The target is a serine hydrolase from Streptomyces.

Target sequence: MQHGEGAFVAHTGTDVYGPGKVLGVDGESRRVRFVYFVATIAARDLRPASASEEVWVRARLRERAQRYGGQW

Starting minibinder sequence: MSEKQRLASAAARAIMEILGALHKLDPKIKFKVKIEIEPGKIRYRITARSGGRRRVYIVDVWVNSDGRIKYRQKGEPSSLIEAVLRKLQQ

Predicted structure:
Amino acid sequence: MQHGEGAFVAHTGTDVYGPGKVLGVDGESRRVRFVYFVATIAARDLRPASASEEVWVRARLRERAQRYGGQW
Amino acid sequence: MSEKQRLASAAARAIMEILGALHKLDPKIKFKVKIEIEPGKIRYRITARSGGRRRVYIVDVWVNSDGRIKYRQKGEPSSLIEAVLRKLQQ
């Protein structure tokens, strides 16, 4: 199964969203946590994040969790 | 850059601008976005929640017959979203 829960991904059509983390799977769709929003995206429009993209988004998500007291 | 890629990037910039503007106005706001892609058109369905309130905004982005990117807001109206789209249309 492509892009299971917990996988780090990015959109194949544009770099503008940045990378994100898969929160859930629903058929051919993935619910993805980007830094500022959660989106539902077809799995075919996602690719695996690179190692550097994963490091980057992990840092950004940690920063926001710290800023908002562990919830956001 | 292909027309498909150009549309995808323009739409992504629009949604990021919109969400940024909404978040600046209400820092506790949380978003869920559904992205619906059709040939020549991308629709964002934005469910925004804050303090128990829920609003749904719809934004369409498409390629016009002349090759230009067009933007339109549907669903619940928002003057803030309209201002962002108007600026992008320029």

All structures here are predicted, and every binding outcome is computed from them rather than measured.

The first variant makes the change Val33→Trp in the binder's first strand. Predicted affinity is lower than for the starting design, which remains the reference. Valine rests against target Phe37 and Ala39 while its backbone hydrogen-bonds to Val38 and Thr40, pairing binder strand with target strand. With tryptophan, the binder cannot be placed reliably, which suggests that the indole is too bulky for this seam.

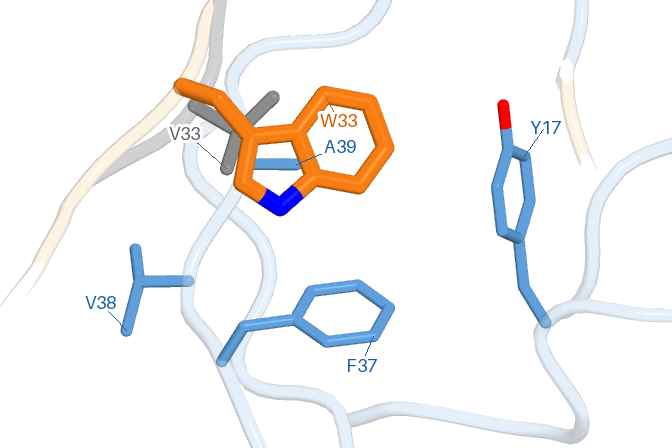
Val33→Trp, with the old side chain in gray, the new one in orange, and target Tyr17, Phe37, Val38 and Ala39 in blue. Only one of the repeated predictions is pictured each time, with dashes for its possible hydrogen bonds; the description keeps to bonds found in a majority of the models.

Lys32→Asp, one place earlier on that strand, gives far higher predicted affinity and becomes the reference. Lysine only grazes target Val38, whereas aspartate forms a salt bridge with target Arg31. Replacing a positive charge with a negative one near the arginine is the likely source of the gain. Elsewhere, binder Ala8 and Ile37 gain contact with target Thr14 and Asp45 respectively, and binder Ile15 eases away from target Tyr17.

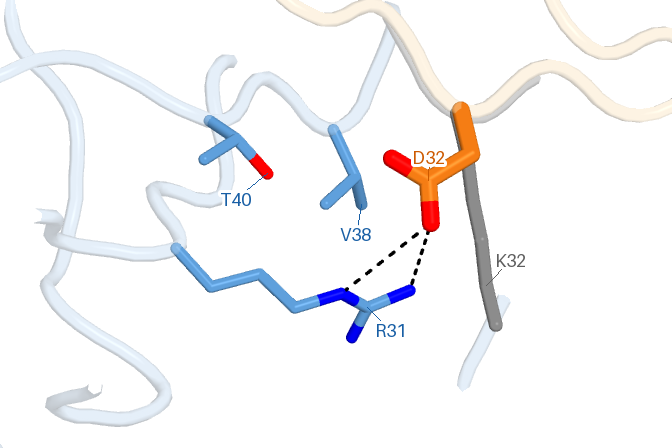
Lys32→Asp, shown with target Arg31, Val38 and Thr40.

With Asp32→Leu, predicted affinity is lower, so aspartate stays. Leucine lies against target Val38 but cannot form the salt bridge to Arg31, and binder Ile37 loses its contact with target Asp45. Nonpolar contact at this position appears to be worth less than the charge pair.

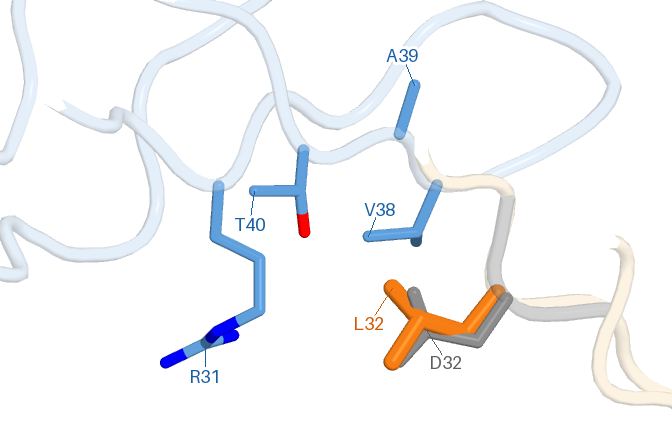
Asp32→Leu, beside target Arg31, Val38, Ala39 and Thr40.

Ala12→Gly, in the binder's first helix, lowers predicted affinity and is set aside. The alanine methyl group nestles against target Val16 and Tyr17, which glycine scarcely reaches. Binder Ser9, Arg13 and Ile37 also lose contacts, although Lys30 and Phe31 gain some. Glycine probably leaves a small gap and may make the helix less stable.

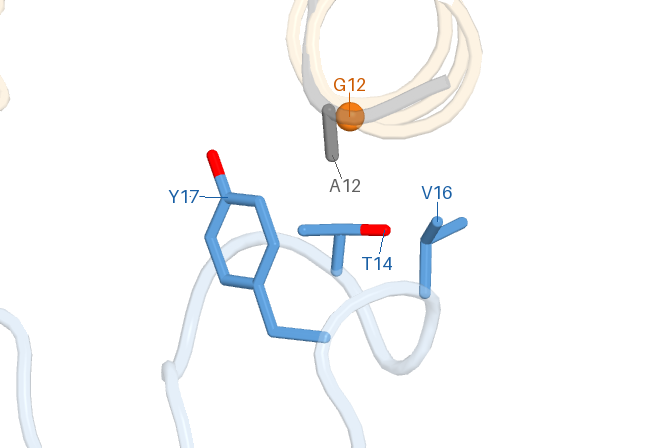
Ala12→Gly, with target Thr14, Val16 and Tyr17.

For Ile35→Glu, on the first strand, predicted affinity falls below that of the reference. Isoleucine sits among target Tyr17, Ala39 and Ile41. Glutamate keeps the backbone bond to target Thr40 and adds hydrogen bonds to His11 and Tyr17, but it brings a negative charge close to Asp45. Repulsion and the cost of burying a carboxylate plausibly outweigh the new bonds, and isoleucine is retained.

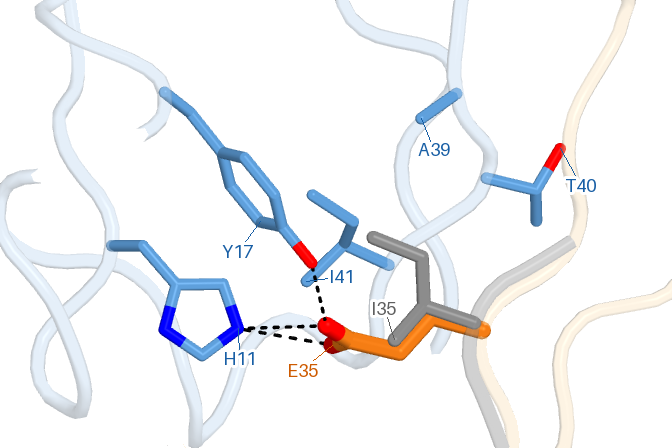
Ile35→Glu among target His11, Tyr17, Ala39, Thr40 and Ile41.

Ser9→Ala + Tyr44→Glu alters the first helix and second strand together. Predicted affinity is far lower, and neither change is kept. In the reference, binder Ser9 hydrogen-bonds to target Thr14 and binder Tyr44 to target Tyr17. The variant lacks both hydroxyl groups and yields no dependable model of the complex, so the cost of each change cannot be separated.

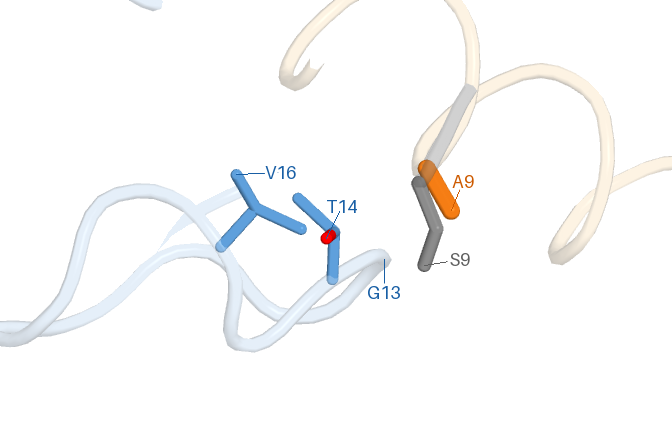
Ser9→Ala, with target Gly13, Thr14 and Val16.

Asp32→Glu leaves predicted affinity about the same, and the reference keeps aspartate. Glutamate is one methylene longer but makes the same salt bridge to target Arg31. Taken with the lysine and leucine results, this suggests that negative charge matters more here than exact reach.

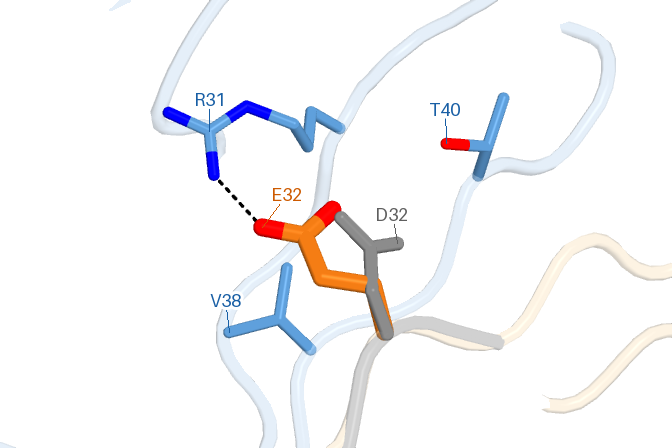
Asp32→Glu, alongside target Arg31, Val38 and Thr40.

Ile15→Leu, in the first helix, raises predicted affinity and joins Asp32 in the reference. Isoleucine only brushes target Tyr17, while leucine settles against both Tyr17 and Phe37. The two side chains are the same size, so the position of the branch seems to decide the fit. Binder Lys30 also gains contact with target Trp72, and binder Phe31 a backbone bond to target Val38, though binder Val33 loses touch with target Ala39.

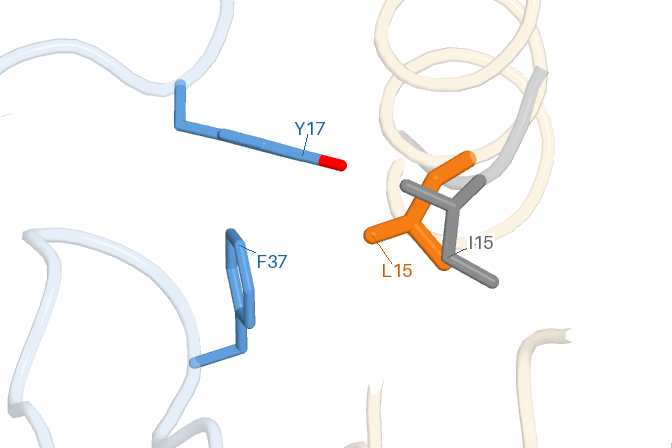
Ile15→Leu, with target Tyr17 and Phe37.

The helix variant Ala12→Tyr has far lower predicted affinity and is dropped. Tyrosine keeps the contacts with target Val16 and Tyr17 and even reaches Phe37. Its binder neighbors suffer, however: Ala8 parts from target Gly13, Ser9 loses its hydrogen bond to target Thr14, and Arg13 leaves target Val16. The large ring probably props the helix away from this target loop.

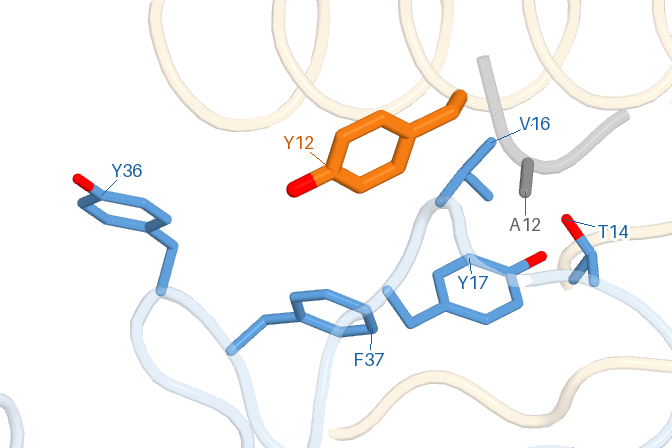
Ala12→Tyr amid target Thr14, Val16, Tyr17, Tyr36 and Phe37.

With Leu15→Trp + Tyr44→Ile, predicted affinity drops sharply, and the reference stands. Both original side chains engage target Tyr17, leucine through nonpolar contact and tyrosine through a hydrogen bond. No trustworthy bound arrangement emerges for the variant. Tryptophan may crowd the site and isoleucine cannot supply the hydrogen bond, but either or both could be responsible.

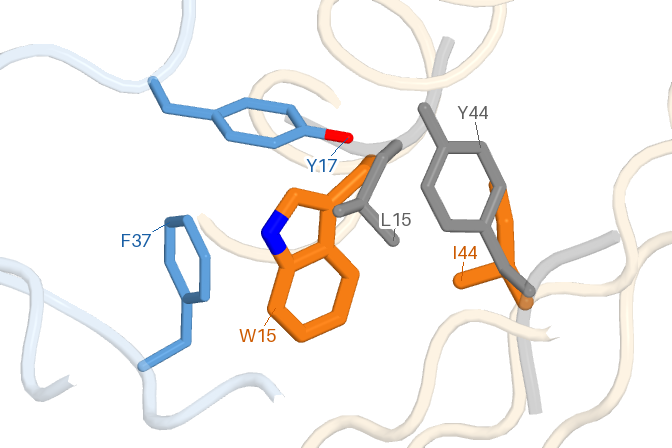
Leu15→Trp + Tyr44→Ile, shown with target Tyr17 and Phe37.

Ala8→Ser, early in the first helix, makes little difference to predicted affinity and is not adopted. Serine lies against target Gly13 and Thr14 just as alanine does. The position seems to accept either small side chain, with no evident benefit from the hydroxyl.

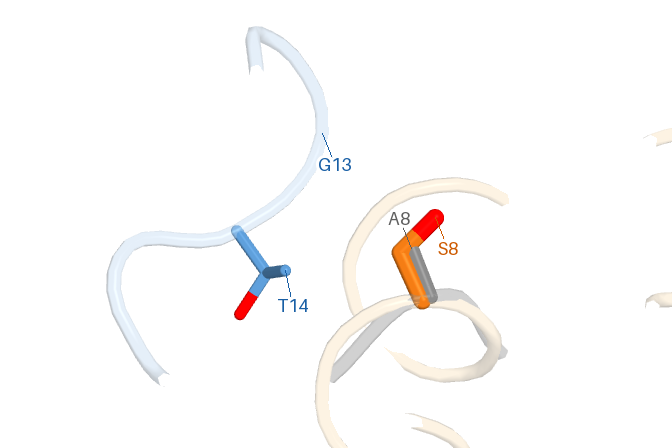
Ala8→Ser, next to target Gly13 and Thr14.

After Met16→Val, further along that helix, predicted affinity is lower, and methionine is kept. Its long, flexible side chain reaches target Phe37, whereas valine makes no lasting contact with the target and is presumably too short. Binder Val33 regains target Ala39, but binder Lys30 loses target Trp72.

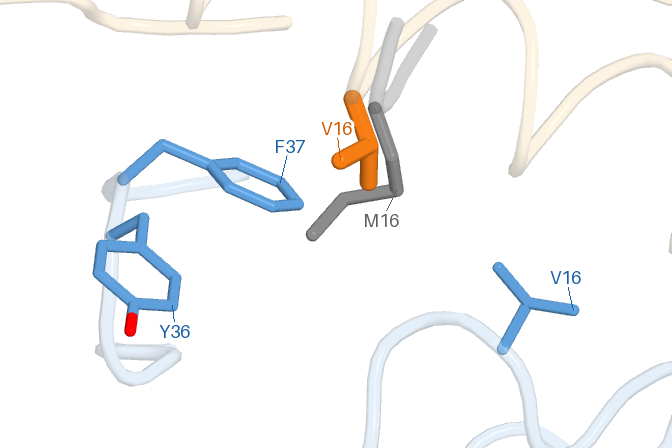
Met16→Val, with target Val16, Tyr36 and Phe37.

Ala8→Gly + Val33→Lys gives much lower predicted affinity and is discarded. The changes remove a methyl group next to target Gly13 and Thr14 and put a charge where valine meets target Phe37, and the binder's position becomes uncertain. Lysine in the nonpolar seam is a reasonable suspect, given that tryptophan also fares poorly there, but the glycine may contribute.

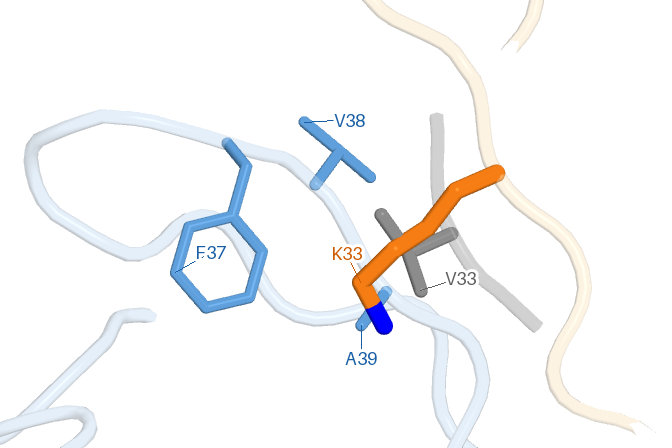
Val33→Lys, beside target Phe37, Val38 and Ala39.

For Ser9→Glu + Gly51→Arg, predicted affinity is essentially unchanged, and the reference stays as it is. Glutamate preserves the hydrogen bond to target Thr14 and adds contact with Val16, to no apparent advantage. Binder position 51 lies in a loop and has no consistent contact with the target as either glycine or arginine.

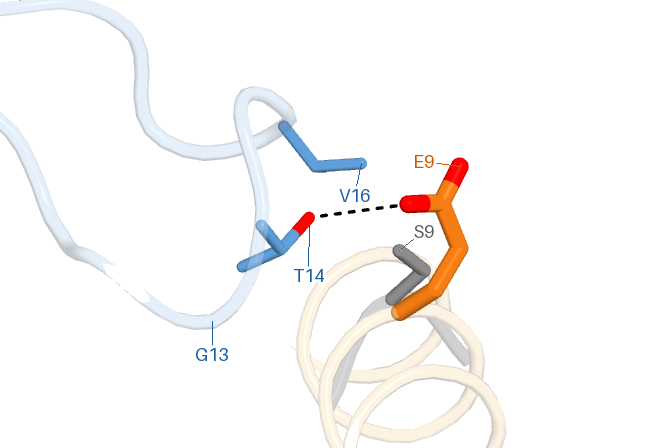
Ser9→Glu, shown with target Gly13, Thr14 and Val16.

His23→Met + Ile37→Thr changes the first helix and first strand. Predicted affinity is higher, and both changes enter the reference. Histidine has no stable partner on the target, while methionine reaches the ring of target Tyr36. Isoleucine skims target His11 and Asp45, threonine skims only Asp45, and binder Ile35 loses contact with target Ile41. The new methionine contact offers a plausible explanation, but neither change is tested alone.

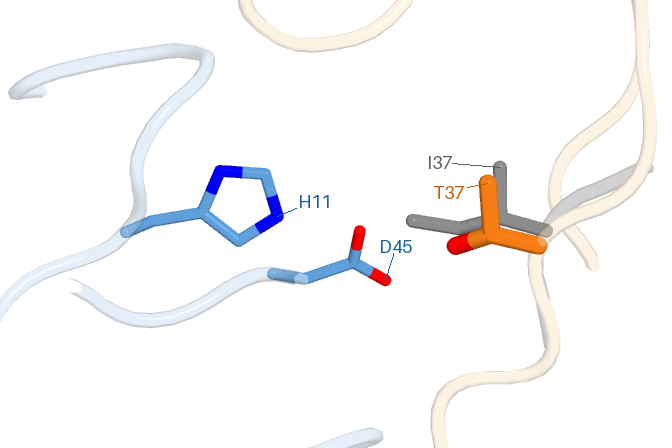
Ile37→Thr, with target His11 and Asp45.

Met23→Ile holds predicted affinity about level, so methionine remains. Isoleucine also leans against target Tyr36, suggesting that this ring accepts nonpolar partners of different shapes.

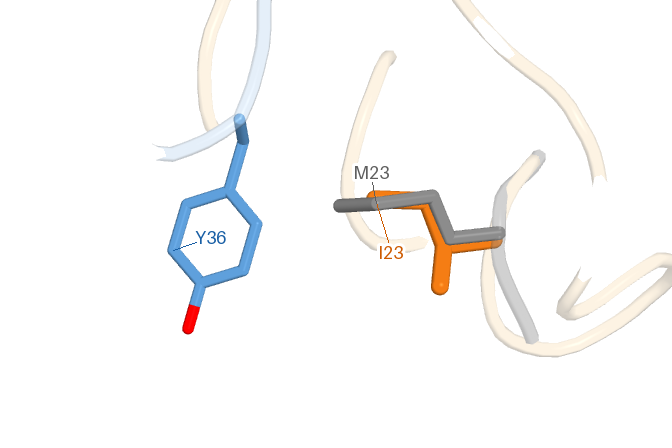
Met23→Ile, next to target Tyr36.

With Asp32→Lys + Tyr44→Arg, predicted affinity is far lower, and neither change is carried forward. Lysine gives up the salt bridge to target Arg31 and finds no other steady partner. Arginine still hydrogen-bonds to target Tyr17 but lacks the close packing that tyrosine provides. Binder Ala8 and Met23 lose their contacts, while Val33 and Ile35 gain some. The earlier result at position 32 implicates the charge reversal, though the arginine's share is unknown.

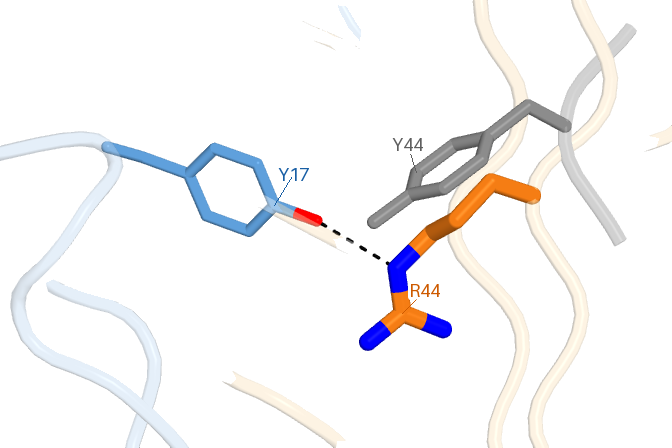
Tyr44→Arg, shown with target Tyr17.

Lys30→Leu, on the first strand, has about the same predicted affinity as the reference and is not taken up. Lysine lies along target Trp72, whereas leucine makes no persistent contact. The contact with this tryptophan therefore appears to contribute little.

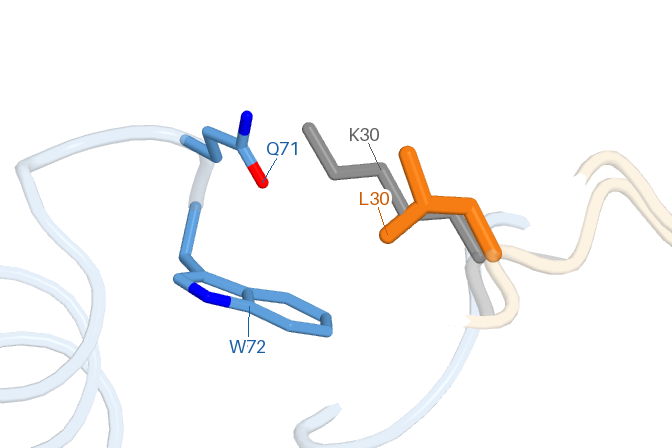
Lys30→Leu, with target Gln71 and Trp72.

Arg13→Glu + Lys34→Gln, in the first helix and first strand, produces no clear shift in predicted affinity, and the reference is retained. Glutamate touches target Val16 as arginine does, probably through the nonpolar stem that both possess. At binder position 34, lysine and glutamine alike make only glancing contact with target Thr40.

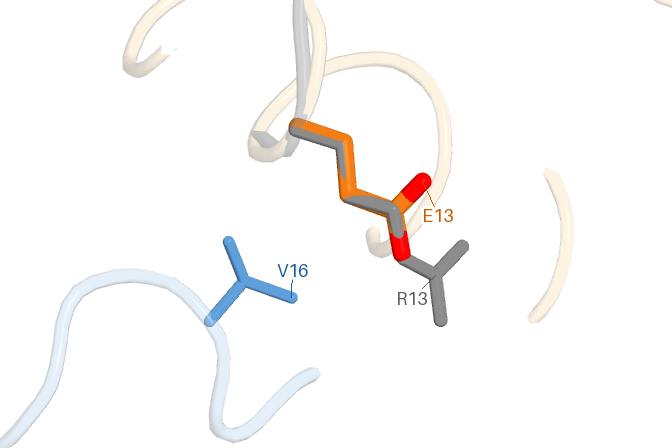
Arg13→Glu, beside target Val16.

The best design overall carries Ile15→Leu + His23→Met + Lys32→Asp + Ile37→Thr. Its predicted affinity is far higher than that of the starting design, and its interface is modelled with confidence.

Final sequence: MSEKQRLASAAARALMEILGALMKLDPKIKFDVKIETEPGKIRYRITARSGGRRRVYIVDVWVNSDGRIKYRQKGEPSSLIEAVLRKLQQ

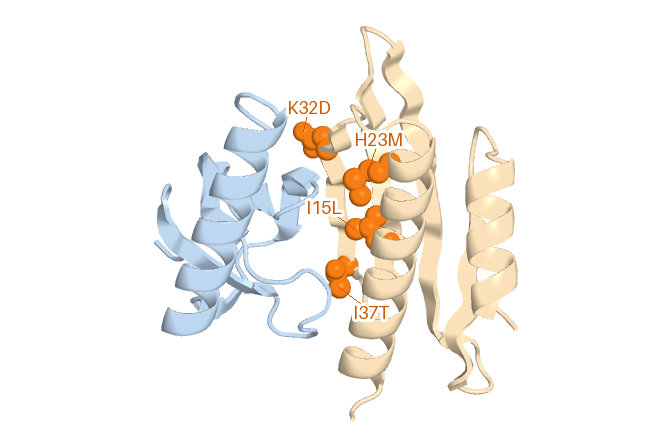
The whole final complex, with the target in pale blue, the binder in pale orange and the side chains that differ from the start as orange spheres.

The predictions favor a binder that pairs a strand with target Val38 and Thr40, through the backbone of binder positions 31, 33 and 35, and lays a helix across target Tyr17, Phe37 and the loop around Thr14. On the binder strand, they favor a compact nonpolar residue such as valine at 33, isoleucine at 35, and aspartate or glutamate at 32 to meet target Arg31. Binder Tyr44 offers target Tyr17 both a hydrogen bond and packing and seems worth keeping, although it is only ever replaced alongside another change.

Along the binder helix, the preferred side chains are small near the target loop: alanine or serine at 8 and alanine at 12, with serine or glutamate at 9 to hydrogen-bond to target Thr14. Larger nonpolar residues suit the target's aromatic rings, with binder Leu15, Met16 and Leu19 around target Phe37, and methionine or isoleucine at 23 against target Tyr36. Binder positions 13, 30, 34 and 51 tolerate the changes tried. The predictions disfavor glycine or a large ring at 12, a short side chain at 16, loss or reversal of the negative charge at 32, bulk and probably charge at 33, and a carboxylate at 35.